# Shaping an antibody Fv against an ACB domain protein

The target is the ACB domain-containing protein of Oopsacas minuta.

Target sequence: MATAGDLAANFQKAADFIRSLPPEGSIQPSQELKLKYYSHYKQATIGKCDMPRPGMLDFTGKAKWDAWNALGDMSKDVAMREYIKIMVASMSENEKTPASEALLKELSEFLKV

Starting Fv, numbered sequentially along its heavy (H:) and light (L:) chains: VH: QVQLVQSGAEVKKPGSSVKVSCKASGGTDEFASYSWVRQAPGQGLEWMGSILPALGMLNYAQKFQGRVTITADESTSTAYMELSSLRSEDTAVYYCAREEEFSDPHWGQGTLVTVSS VL: DIQMTQSPSSVSASVGDRVTITCRASQGDADDLNWYQQKPGKAPKLLIYAASTLQSGVPSRFSGSGSGTDFTLTISSLQPEDFATYYCQQNPLTITFGQGTKVEIK

Folding the sequences together gives this model.
């Protein structure tokens, strides 16, 4: 039923939805959850973190690296599916719009395969 | 080759606000962050705050909490810093810096803000 | 907050000299210390991160060492273009710069 193309397409839908969330609003992921989205996105698109831990000016650089590096050898396909699972679980507990409800239903059905 | 261009110098009266912009071009990293660092004449560097727009992560230095607002517009690749209730000691050059993941920060040219009556 | 204290406040040295700048954090067990160079009228430039890792494109005469609360930047053979102010910066909990060390060639 599900194919590699379907996985990548649904991953991108989930990522686009998360990126579209207003920075201040009723749907605001915790910083821990934001780092889960970041790490799984990087693992899904790049793969294993193979860079030295940075000493950046930006306070978030170390947190980003730690979250990504913690995923280890997780495959790109597994990272895509985990991203979708995290998004569906998190957003199912929040206020829904017709658009978000339709997307959550679509992605939930995809995950059953 | 990321380039950062900041808005021009400003002269402000005490008690007013200033909003400095920082437009990035040439950058492609969706997880880049922006930091604001100021330097008063003859003084050292002072971090004001940072934003990672893609993750909605934002942090302010305690000294500026309540007076500084840092925002970004991802569609224009522009970060903003607004400082309110200006005082003469806020006279400084205000720098933005953009950090792509795990690489050199790129700095804007600086924006002189002068607060005088 | 962590306080970063640099020593000396300034140094006068000749071309070819070895220059050592120290940075002490008021607390810490982190090796997340960065070193920046700033020339007059210019934005700061990252030289060293994670206490001892040289940033790409930075000359090998620059080196960093230290851990915990005591860190050192060394310029092994001072060059005319090294006229600048140097700042340490710690990053793991709060972003704090040292007060700066001005290096003058005389």
């Amino acid at each position: 039923m599900a194919t590699a193309g379907d996985l990548a397409a649904n991953f991108q839908k989930a990522a686009d939805f998360i990126r579209s969330l207003p920075p201040e609003g009723s749907i605001q992921p915790s910083q821990e959850l934001k780092l889960k989205y970041y790490s799984h996105y990087k693992q899904a698109t790049i793969g294993k973190c193979d860079m030295p831990r940075p000493g950046m000016l930006d306070f978030t650089g170390k947190a980003k690296w730690d979250a990504w590096n913690a995923l280890g050898d997780m495959s790109k396909d597994v990272a895509m599916r985990e991203y979708i699972k995290i998004m569906v679980a998190s957003m199912s507990e929040n206020e829904k719009t017709p658009a978000s409800e339709a997307l959550l239903k679509e992605l939930s059905e995809f995950l059953k395969v | 080759q990321v380039q950062l261009v900041q808005s021009g110098a400003e002269v402000k009266k005490p008690g007013s606000s200033v909003k400095v912009s920082c437009k990035a071009s040439g950058g492609t990293d969706e997880f880049a962050s922006y930091s604001w660092v100021r330097q008063a004449p003859g003084q050292g560097l002072e971090w004001m705050g940072s934003i990672l727009p893609a993750l909605g992560m934002l942090n302010y230095a305690q000294k500026f909490q309540g007076r500084v607002t840092i925002t970004a517009d991802e569609s224009t690749s522009t970060a903003y810093m607004e400082l309110s209730s200006l005082r003469s000691e806020d006279t400084a050059v205000y720098y933005c810096a953009r950090e792509e993941e795990f690489s050199d920060p790129h700095w804007g040219q600086g924006t002189l803000v002068t607060v005088s009556s | 907050d962590i306080q970063m204290t640099q020593s000396p406040s300034s140094v006068s040295a000749s071309v070819g000299d070895r220059v050592t700048i120290t940075c002490r954090a008021s607390q810490g067990d982190a090796d997340d210390l960065n070193w920046y160079q700033q020339k007059p009228g210019k934005a700061p430039k990252l030289l060293i991160y994670a206490a001892s890792t040289l940033q790409s494109g930075v000359p090998s005469r620059f080196s960093g060492s230290g851990s915990g609360t005591d860190f050192t930047l060394t310029i092994s053979s001072l060059q005319p273009e090294d006229f600048a102010t140097y700042y340490c910066q710690q990053n793991p909990l709060t972003i704090t710069f040292g007060q700066g060390t001005k290096v003058e060639i005389k």

All structures and binding effects here are model predictions, and experiments might show something different.

## Around the CDR3 loops

Does L:Asn91Asp compromise binding relative to the starting design, our parent?

Result: No, it is predicted to roughly match it. A hydrogen bond to the backbone of target Met56 gives way to a salt bridge with target Lys62, while some packing on target Phe59 disappears. These changes may cancel, and the parent stays.

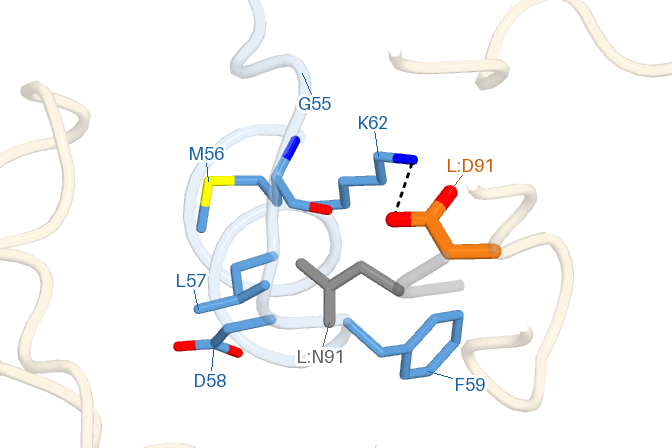
L:Asn91Asp near target Met56, Phe59 and Lys62, with the old side chain gray, the new one orange and target residues blue. Throughout, dashed lines are the polar contacts of just the one model drawn; the text follows the consensus of the predictions, so the two can differ.

Is H:Phe102Tyr/L:Tyr49Arg a stronger binder than the parent, or a weaker one?

Result: Neither; predicted binding is about equal, so the parent stays. Tyrosine keeps phenylalanine's ring and its contacts with target Met51, Pro54, Trp65 and Trp68. The framework arginine gives up packing on target Gly55 and only grazes the surface.

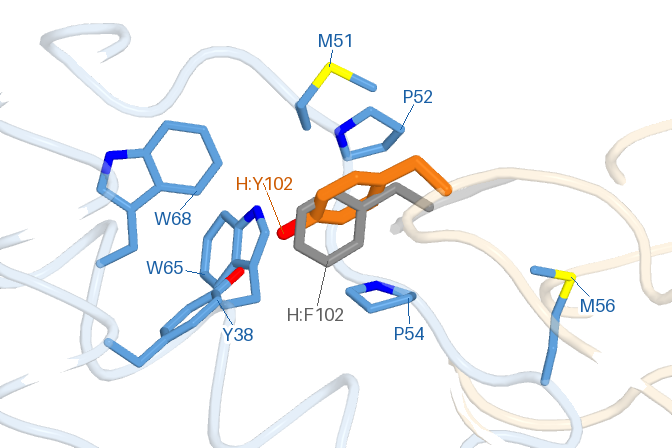
H:Phe102Tyr beside target Met51, Pro54, Trp65 and Trp68.

What does H:Leu52Tyr/H:Glu101Trp/L:Asn34Val do to affinity?

Result: It sharply lowers predicted affinity. No reliable bound structure emerges, so the new contacts are unknown. Losing the glutamate's salt bridge to target Lys42 and hydrogen bond to target Tyr38 could matter, as could extra bulk at H:52 or losing the asparagine's hydrogen bond to target Gly55.

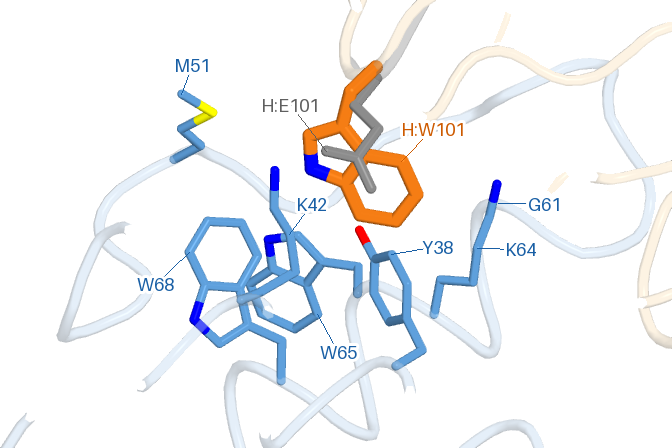
H:Glu101Trp with target Tyr38, Lys42 and Lys64.

Would H:Phe102Tyr/L:Gln89Ile hurt the binder's grip?

Result: No, binding is expected to hold about steady. Tyrosine again preserves the ring's contacts. Isoleucine rests against target Leu57, which glutamine only brushes, but brings no evident benefit in this pairing. Neither mutation is kept.

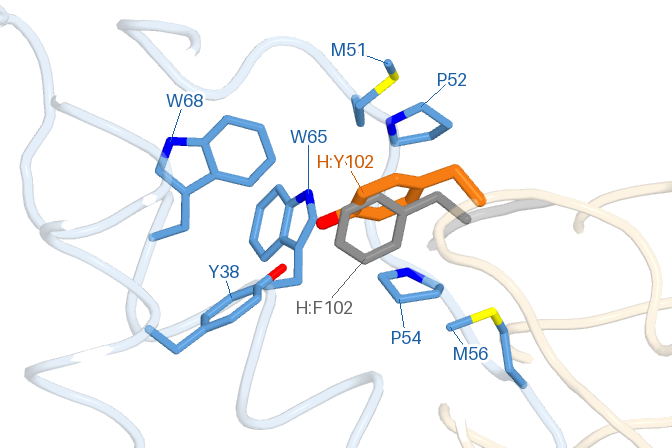
H:Phe102Tyr among target Tyr38, Met51, Trp65 and Trp68.

## CDR-L3 and the target's Gly55–Phe59 stretch

Does L:Pro92Ile compromise binding relative to the parent?

Result: No, it is a predicted improvement and becomes the parent. Neither side chain steadily touches the target. Next door, L:Asn91 gains a hydrogen bond to the backbone of target Gly55, while L:Tyr49 loses its packing there. Removing proline's backbone constraint may let CDR-L3 settle differently.

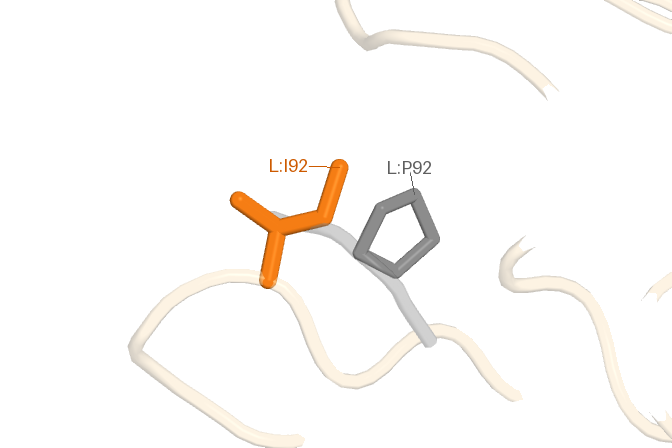
L:Pro92Ile, with no target residue close enough to draw.

Which better describes H:Ser35Ile/L:Asn91Ala/L:Leu93Thr: stronger than the parent, or weaker?

Result: Stronger in the prediction, and all three mutations carry forward. Isoleucine packs against target Leu57 and Asp58, where serine hardly reaches. Alanine trades hydrogen bonds to the target backbone for contact with target Phe59, which L:93 still only skims. H:Trp47 also meets that ring, and H:Ser50 gains a hydrogen bond to target Asp58. Better nonpolar fit is plausible, though this variant cannot apportion credit.

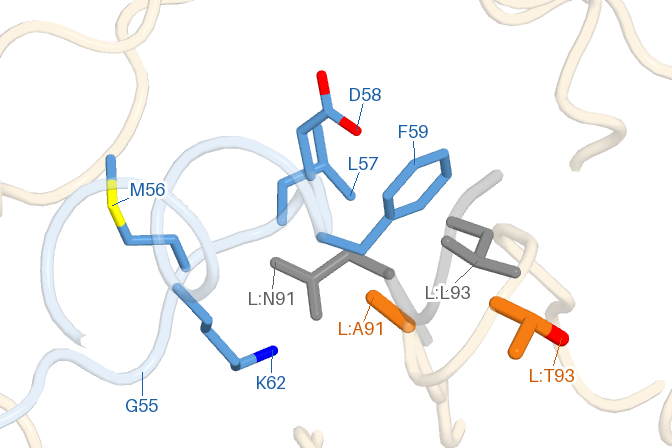
L:Asn91Ala/L:Leu93Thr along target Gly55 through Phe59.

## CDR-H2 and the light-chain contacts

What does H:Ala54Trp do to affinity?

Result: It lowers computed affinity. Alanine scarcely meets target Arg19, whereas tryptophan lies against target Tyr37, Tyr38 and Tyr41. However, H:Ser50 loses its hydrogen bond to target Asp58. The large ring may shift CDR-H2 at a cost that its added packing cannot repay.

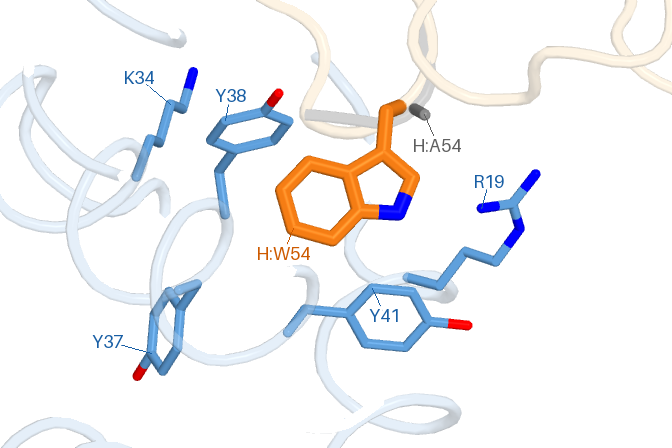
H:Ala54Trp near target Arg19, Tyr37, Tyr38 and Tyr41.

Would H:Gly56Ser/L:Ala91Thr loosen the binder's hold?

Result: No, modelled binding is about unchanged, and the parent stays. Serine retains the backbone hydrogen bond to target Lys34 and adds contact with target Pro23. Threonine exchanges packing on target Phe59 for packing on Leu57, and hydrogen-bonds to both backbones. Those bonds may merely repay the cost of taking a hydroxyl out of water.

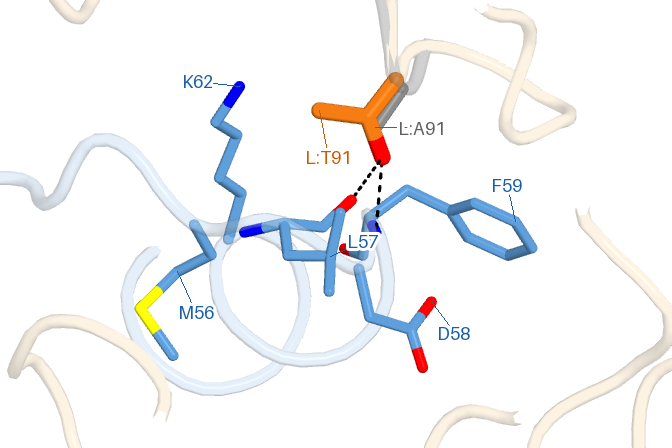
L:Ala91Thr beside target Leu57 and Phe59.

Does H:Pro105Ile/L:Ala91Trp compromise binding relative to the parent?

Result: Yes, predicted binding suffers. Isoleucine touches target Leu57 as proline does. Tryptophan keeps contact with target Phe59, reaches Lys62 and hydrogen-bonds to the Met56 backbone, but H:Trp47 and L:Ile95 both lose Phe59. Crowding is a plausible cause, although the proline replacement may contribute.

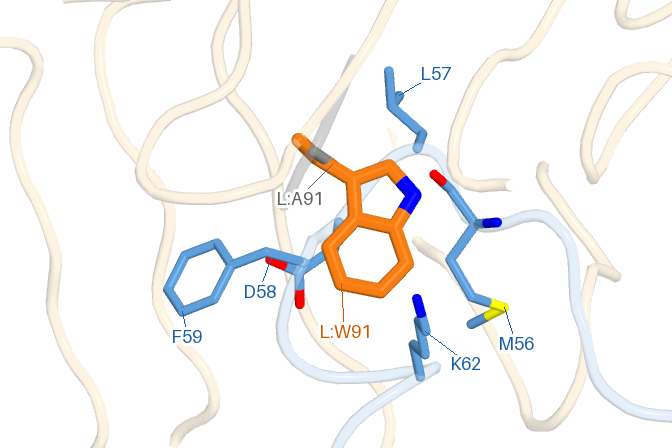
L:Ala91Trp with target Met56, Phe59 and Lys62.

Is L:Ala91His/L:Ile95His a stronger binder than the parent, or a weaker one?

Result: A weaker one, as modelled. L:His91 leaves target Phe59 for a hydrogen bond with Lys62. L:His95 bonds to target Asp58 and the Phe59 backbone but lacks isoleucine's contact with Leu57. Elsewhere, H:Trp47 loses target Phe59, and H:Glu101 loses a salt bridge to target Lys64. The new polar contacts seem a poor exchange.

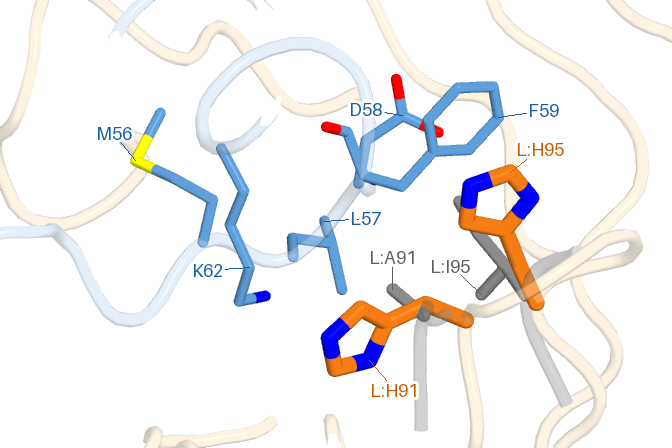
L:Ala91His/L:Ile95His around target Leu57, Asp58, Phe59 and Lys62.

What happens to affinity with H:Met57Phe/L:Asn34Thr?

Result: Predicted affinity falls. Phenylalanine keeps methionine's contacts with target Gln31, Lys34 and Leu35 and adds Thr60. The shorter threonine loses asparagine's hydrogen bond to the backbone of target Met56. Either that loss or the rigid ring could be responsible.

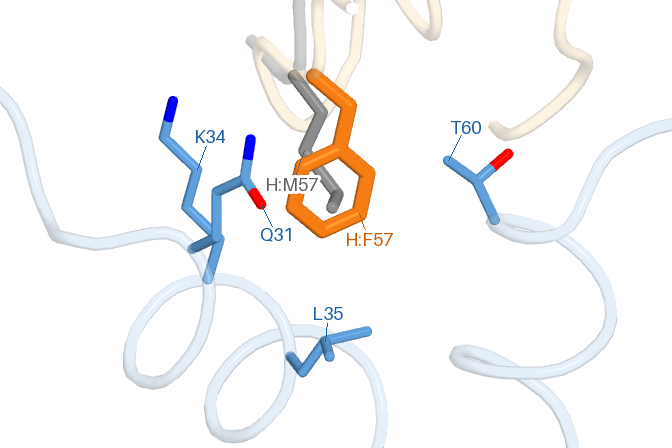
H:Met57Phe against target Gln31, Lys34, Leu35 and Thr60.

## Around target Leu57 and Asp58

Would the reversion H:Ile35Ser hurt the binder's grip?

Result: Yes, it is predicted to weaken binding. Serine touches target Leu57 and hydrogen-bonds to its backbone, but gives up packing on Asp58. The bonds from H:Ser50 to target Asp58 and L:Asn34 to target Met56 also vanish. This isolates a contribution from isoleucine, whose nonpolar bulk probably helps seat the target loop.

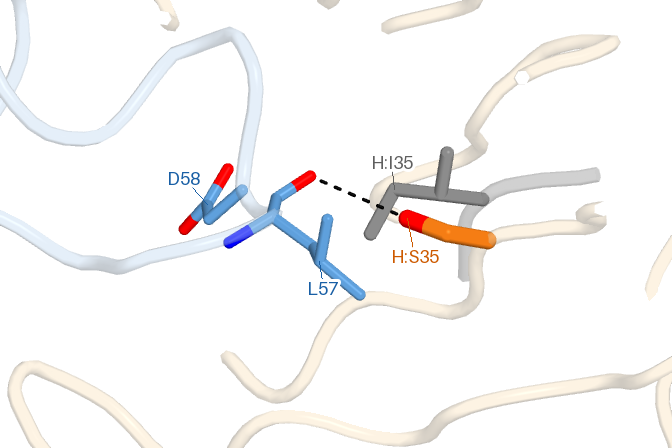
H:Ile35Ser beside target Leu57 and Asp58.

Does H:Ser50Lys/H:Leu55Thr/L:Ile92Val compromise binding relative to the parent?

Result: Yes, severely, according to the prediction. The complex is too uncertain to read contacts from. In the parent, H:Ser50 hydrogen-bonds to target Asp58, H:Leu55 leans on target Tyr38, and L:Ile92 brushes target Phe59. Lysine may be too long despite its complementary charge, but the mutations cannot be separated.

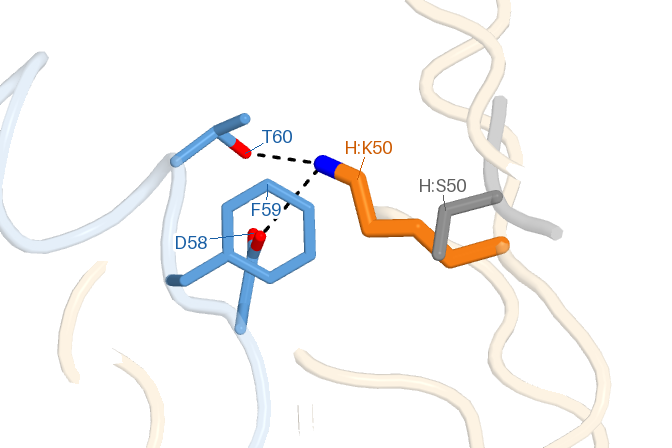
H:Ser50Lys with target Asp58, Phe59 and Thr60.

What does H:Leu52Val/L:Ile95Val do to affinity?

Result: It raises predicted affinity, and this variant becomes the parent. Both valines touch less: H:52 now only grazes target Lys64 and Thr60, while L:95 keeps target Phe59 but releases Leu57 and Asp58. H:Trp47 gains a hydrogen bond to target Asp58 and H:Glu74 a salt bridge to target Arg19, though H:Glu101 loses its bridge to target Lys64. Trimming may let the whole interface settle more favorably.

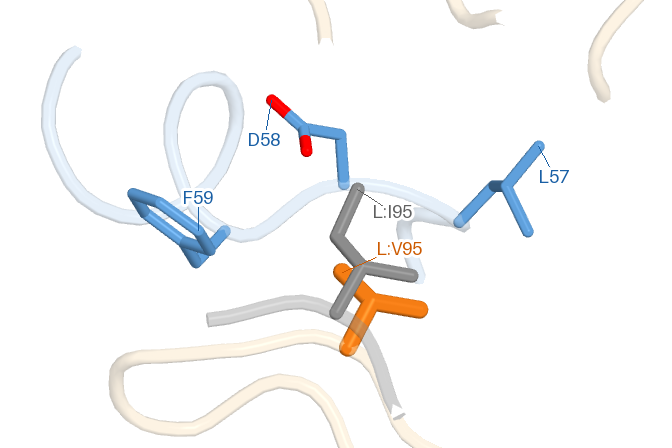
L:Ile95Val near target Leu57, Asp58 and Phe59.

## CDR-H2 and CDR-H3

Would H:Met57His/H:Phe102Tyr weaken the binder's hold?

Result: Yes, computed binding drops greatly. Histidine loses methionine's contact with target Leu35, keeping Lys34 and adding Gln31 and Thr60. Tyrosine retains target Met51 but loses Pro54, Lys64, Trp65 and Trp68. Since earlier variants tolerate this tyrosine, its hydroxyl alone is an unlikely explanation; the histidine or the changed parent may be involved.

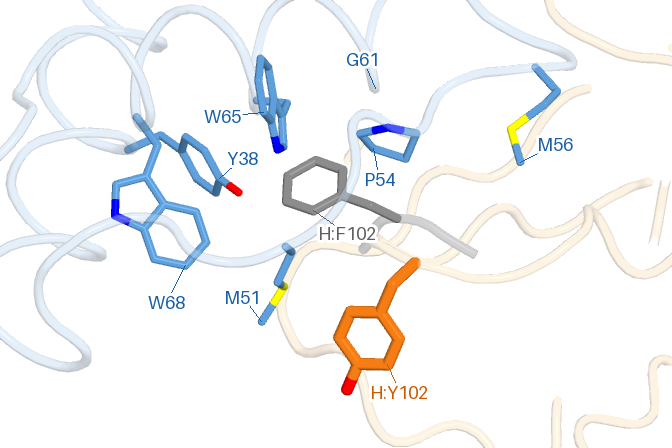
H:Phe102Tyr with target Met51, Pro54, Trp65 and Trp68.

Does H:Ser50Asn/H:Glu99Val/L:Val95Lys compromise binding relative to the parent?

Result: Yes, the predicted loss is large. H:Val99 makes no lasting contact, whereas glutamate hydrogen-bonds to the backbone of target Leu57 and Asp58. H:50 switches its hydrogen bond from target Asp58 to Thr60, and H:Trp47 also loses Asp58. Lysine still touches target Phe59 but brings a charge near it. Losing the polar anchors on this loop probably contributes.

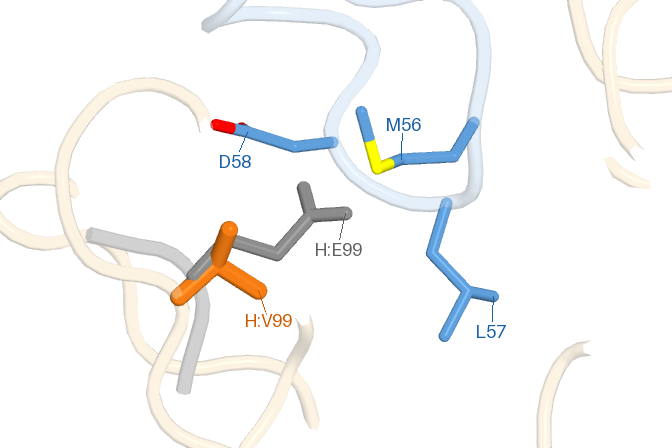
H:Glu99Val beside target Met56, Leu57 and Asp58.

## The whole interface

The best design is H:Ser35Ile/H:Leu52Val/L:Asn91Ala/L:Pro92Ile/L:Leu93Thr/L:Ile95Val. It is predicted to bind far better than the start, with a confidently modelled interface.

Final sequence: VH: QVQLVQSGAEVKKPGSSVKVSCKASGGTDEFASYIWVRQAPGQGLEWMGSIVPALGMLNYAQKFQGRVTITADESTSTAYMELSSLRSEDTAVYYCAREEEFSDPHWGQGTLVTVSS VL: DIQMTQSPSSVSASVGDRVTITCRASQGDADDLNWYQQKPGKAPKLLIYAASTLQSGVPSRFSGSGSGTDFTLTISSLQPEDFATYYCQQAITTVTFGQGTKVEIK

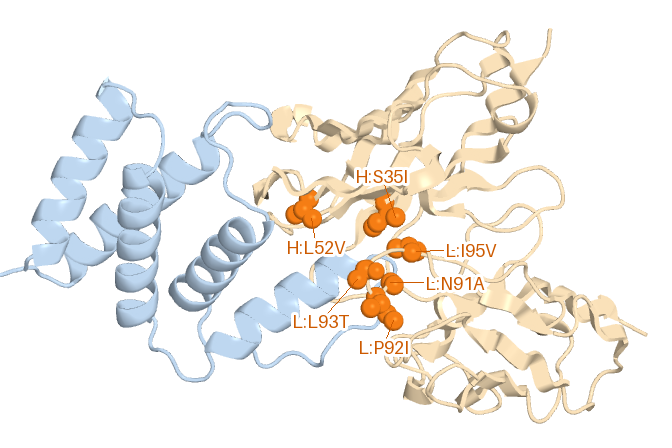
The final complex, with the target pale blue, the binder pale orange and side chains that differ from the start as orange spheres.

What, then, does this target want? The predictions favor a close nonpolar fit around its Leu57 and Phe59, with isoleucine at H:35 and, judging from combined mutations, compact residues at L:91 and L:95. Polar partners hold the same stretch: H:Trp47 and H:Ser50 bond to target Asp58, while H:Glu99, L:Asn34 and L:Gln89 bond to the loop's backbone. Nearby, isoleucine is favored over proline at L:92.

Farther out, the favored design places an aromatic ring at H:102 against target Trp65 and Trp68, nonpolar H:Phe31 and H:Leu55 against target Tyr38, and flexible H:Met57 against target Leu35. Acidic side chains meet basic ones, with H:Glu101 at target Lys42 and H:Glu30 and H:Glu74 at target Arg19.

The predictions argue against tryptophan at H:54 and, less directly, against large rings at L:91, lysine at H:50, histidine or lysine at L:95, and removing the glutamates at H:99 and H:101. They favor preserving the fit around target Leu57, Asp58 and Phe59 over adding contacts that disturb it.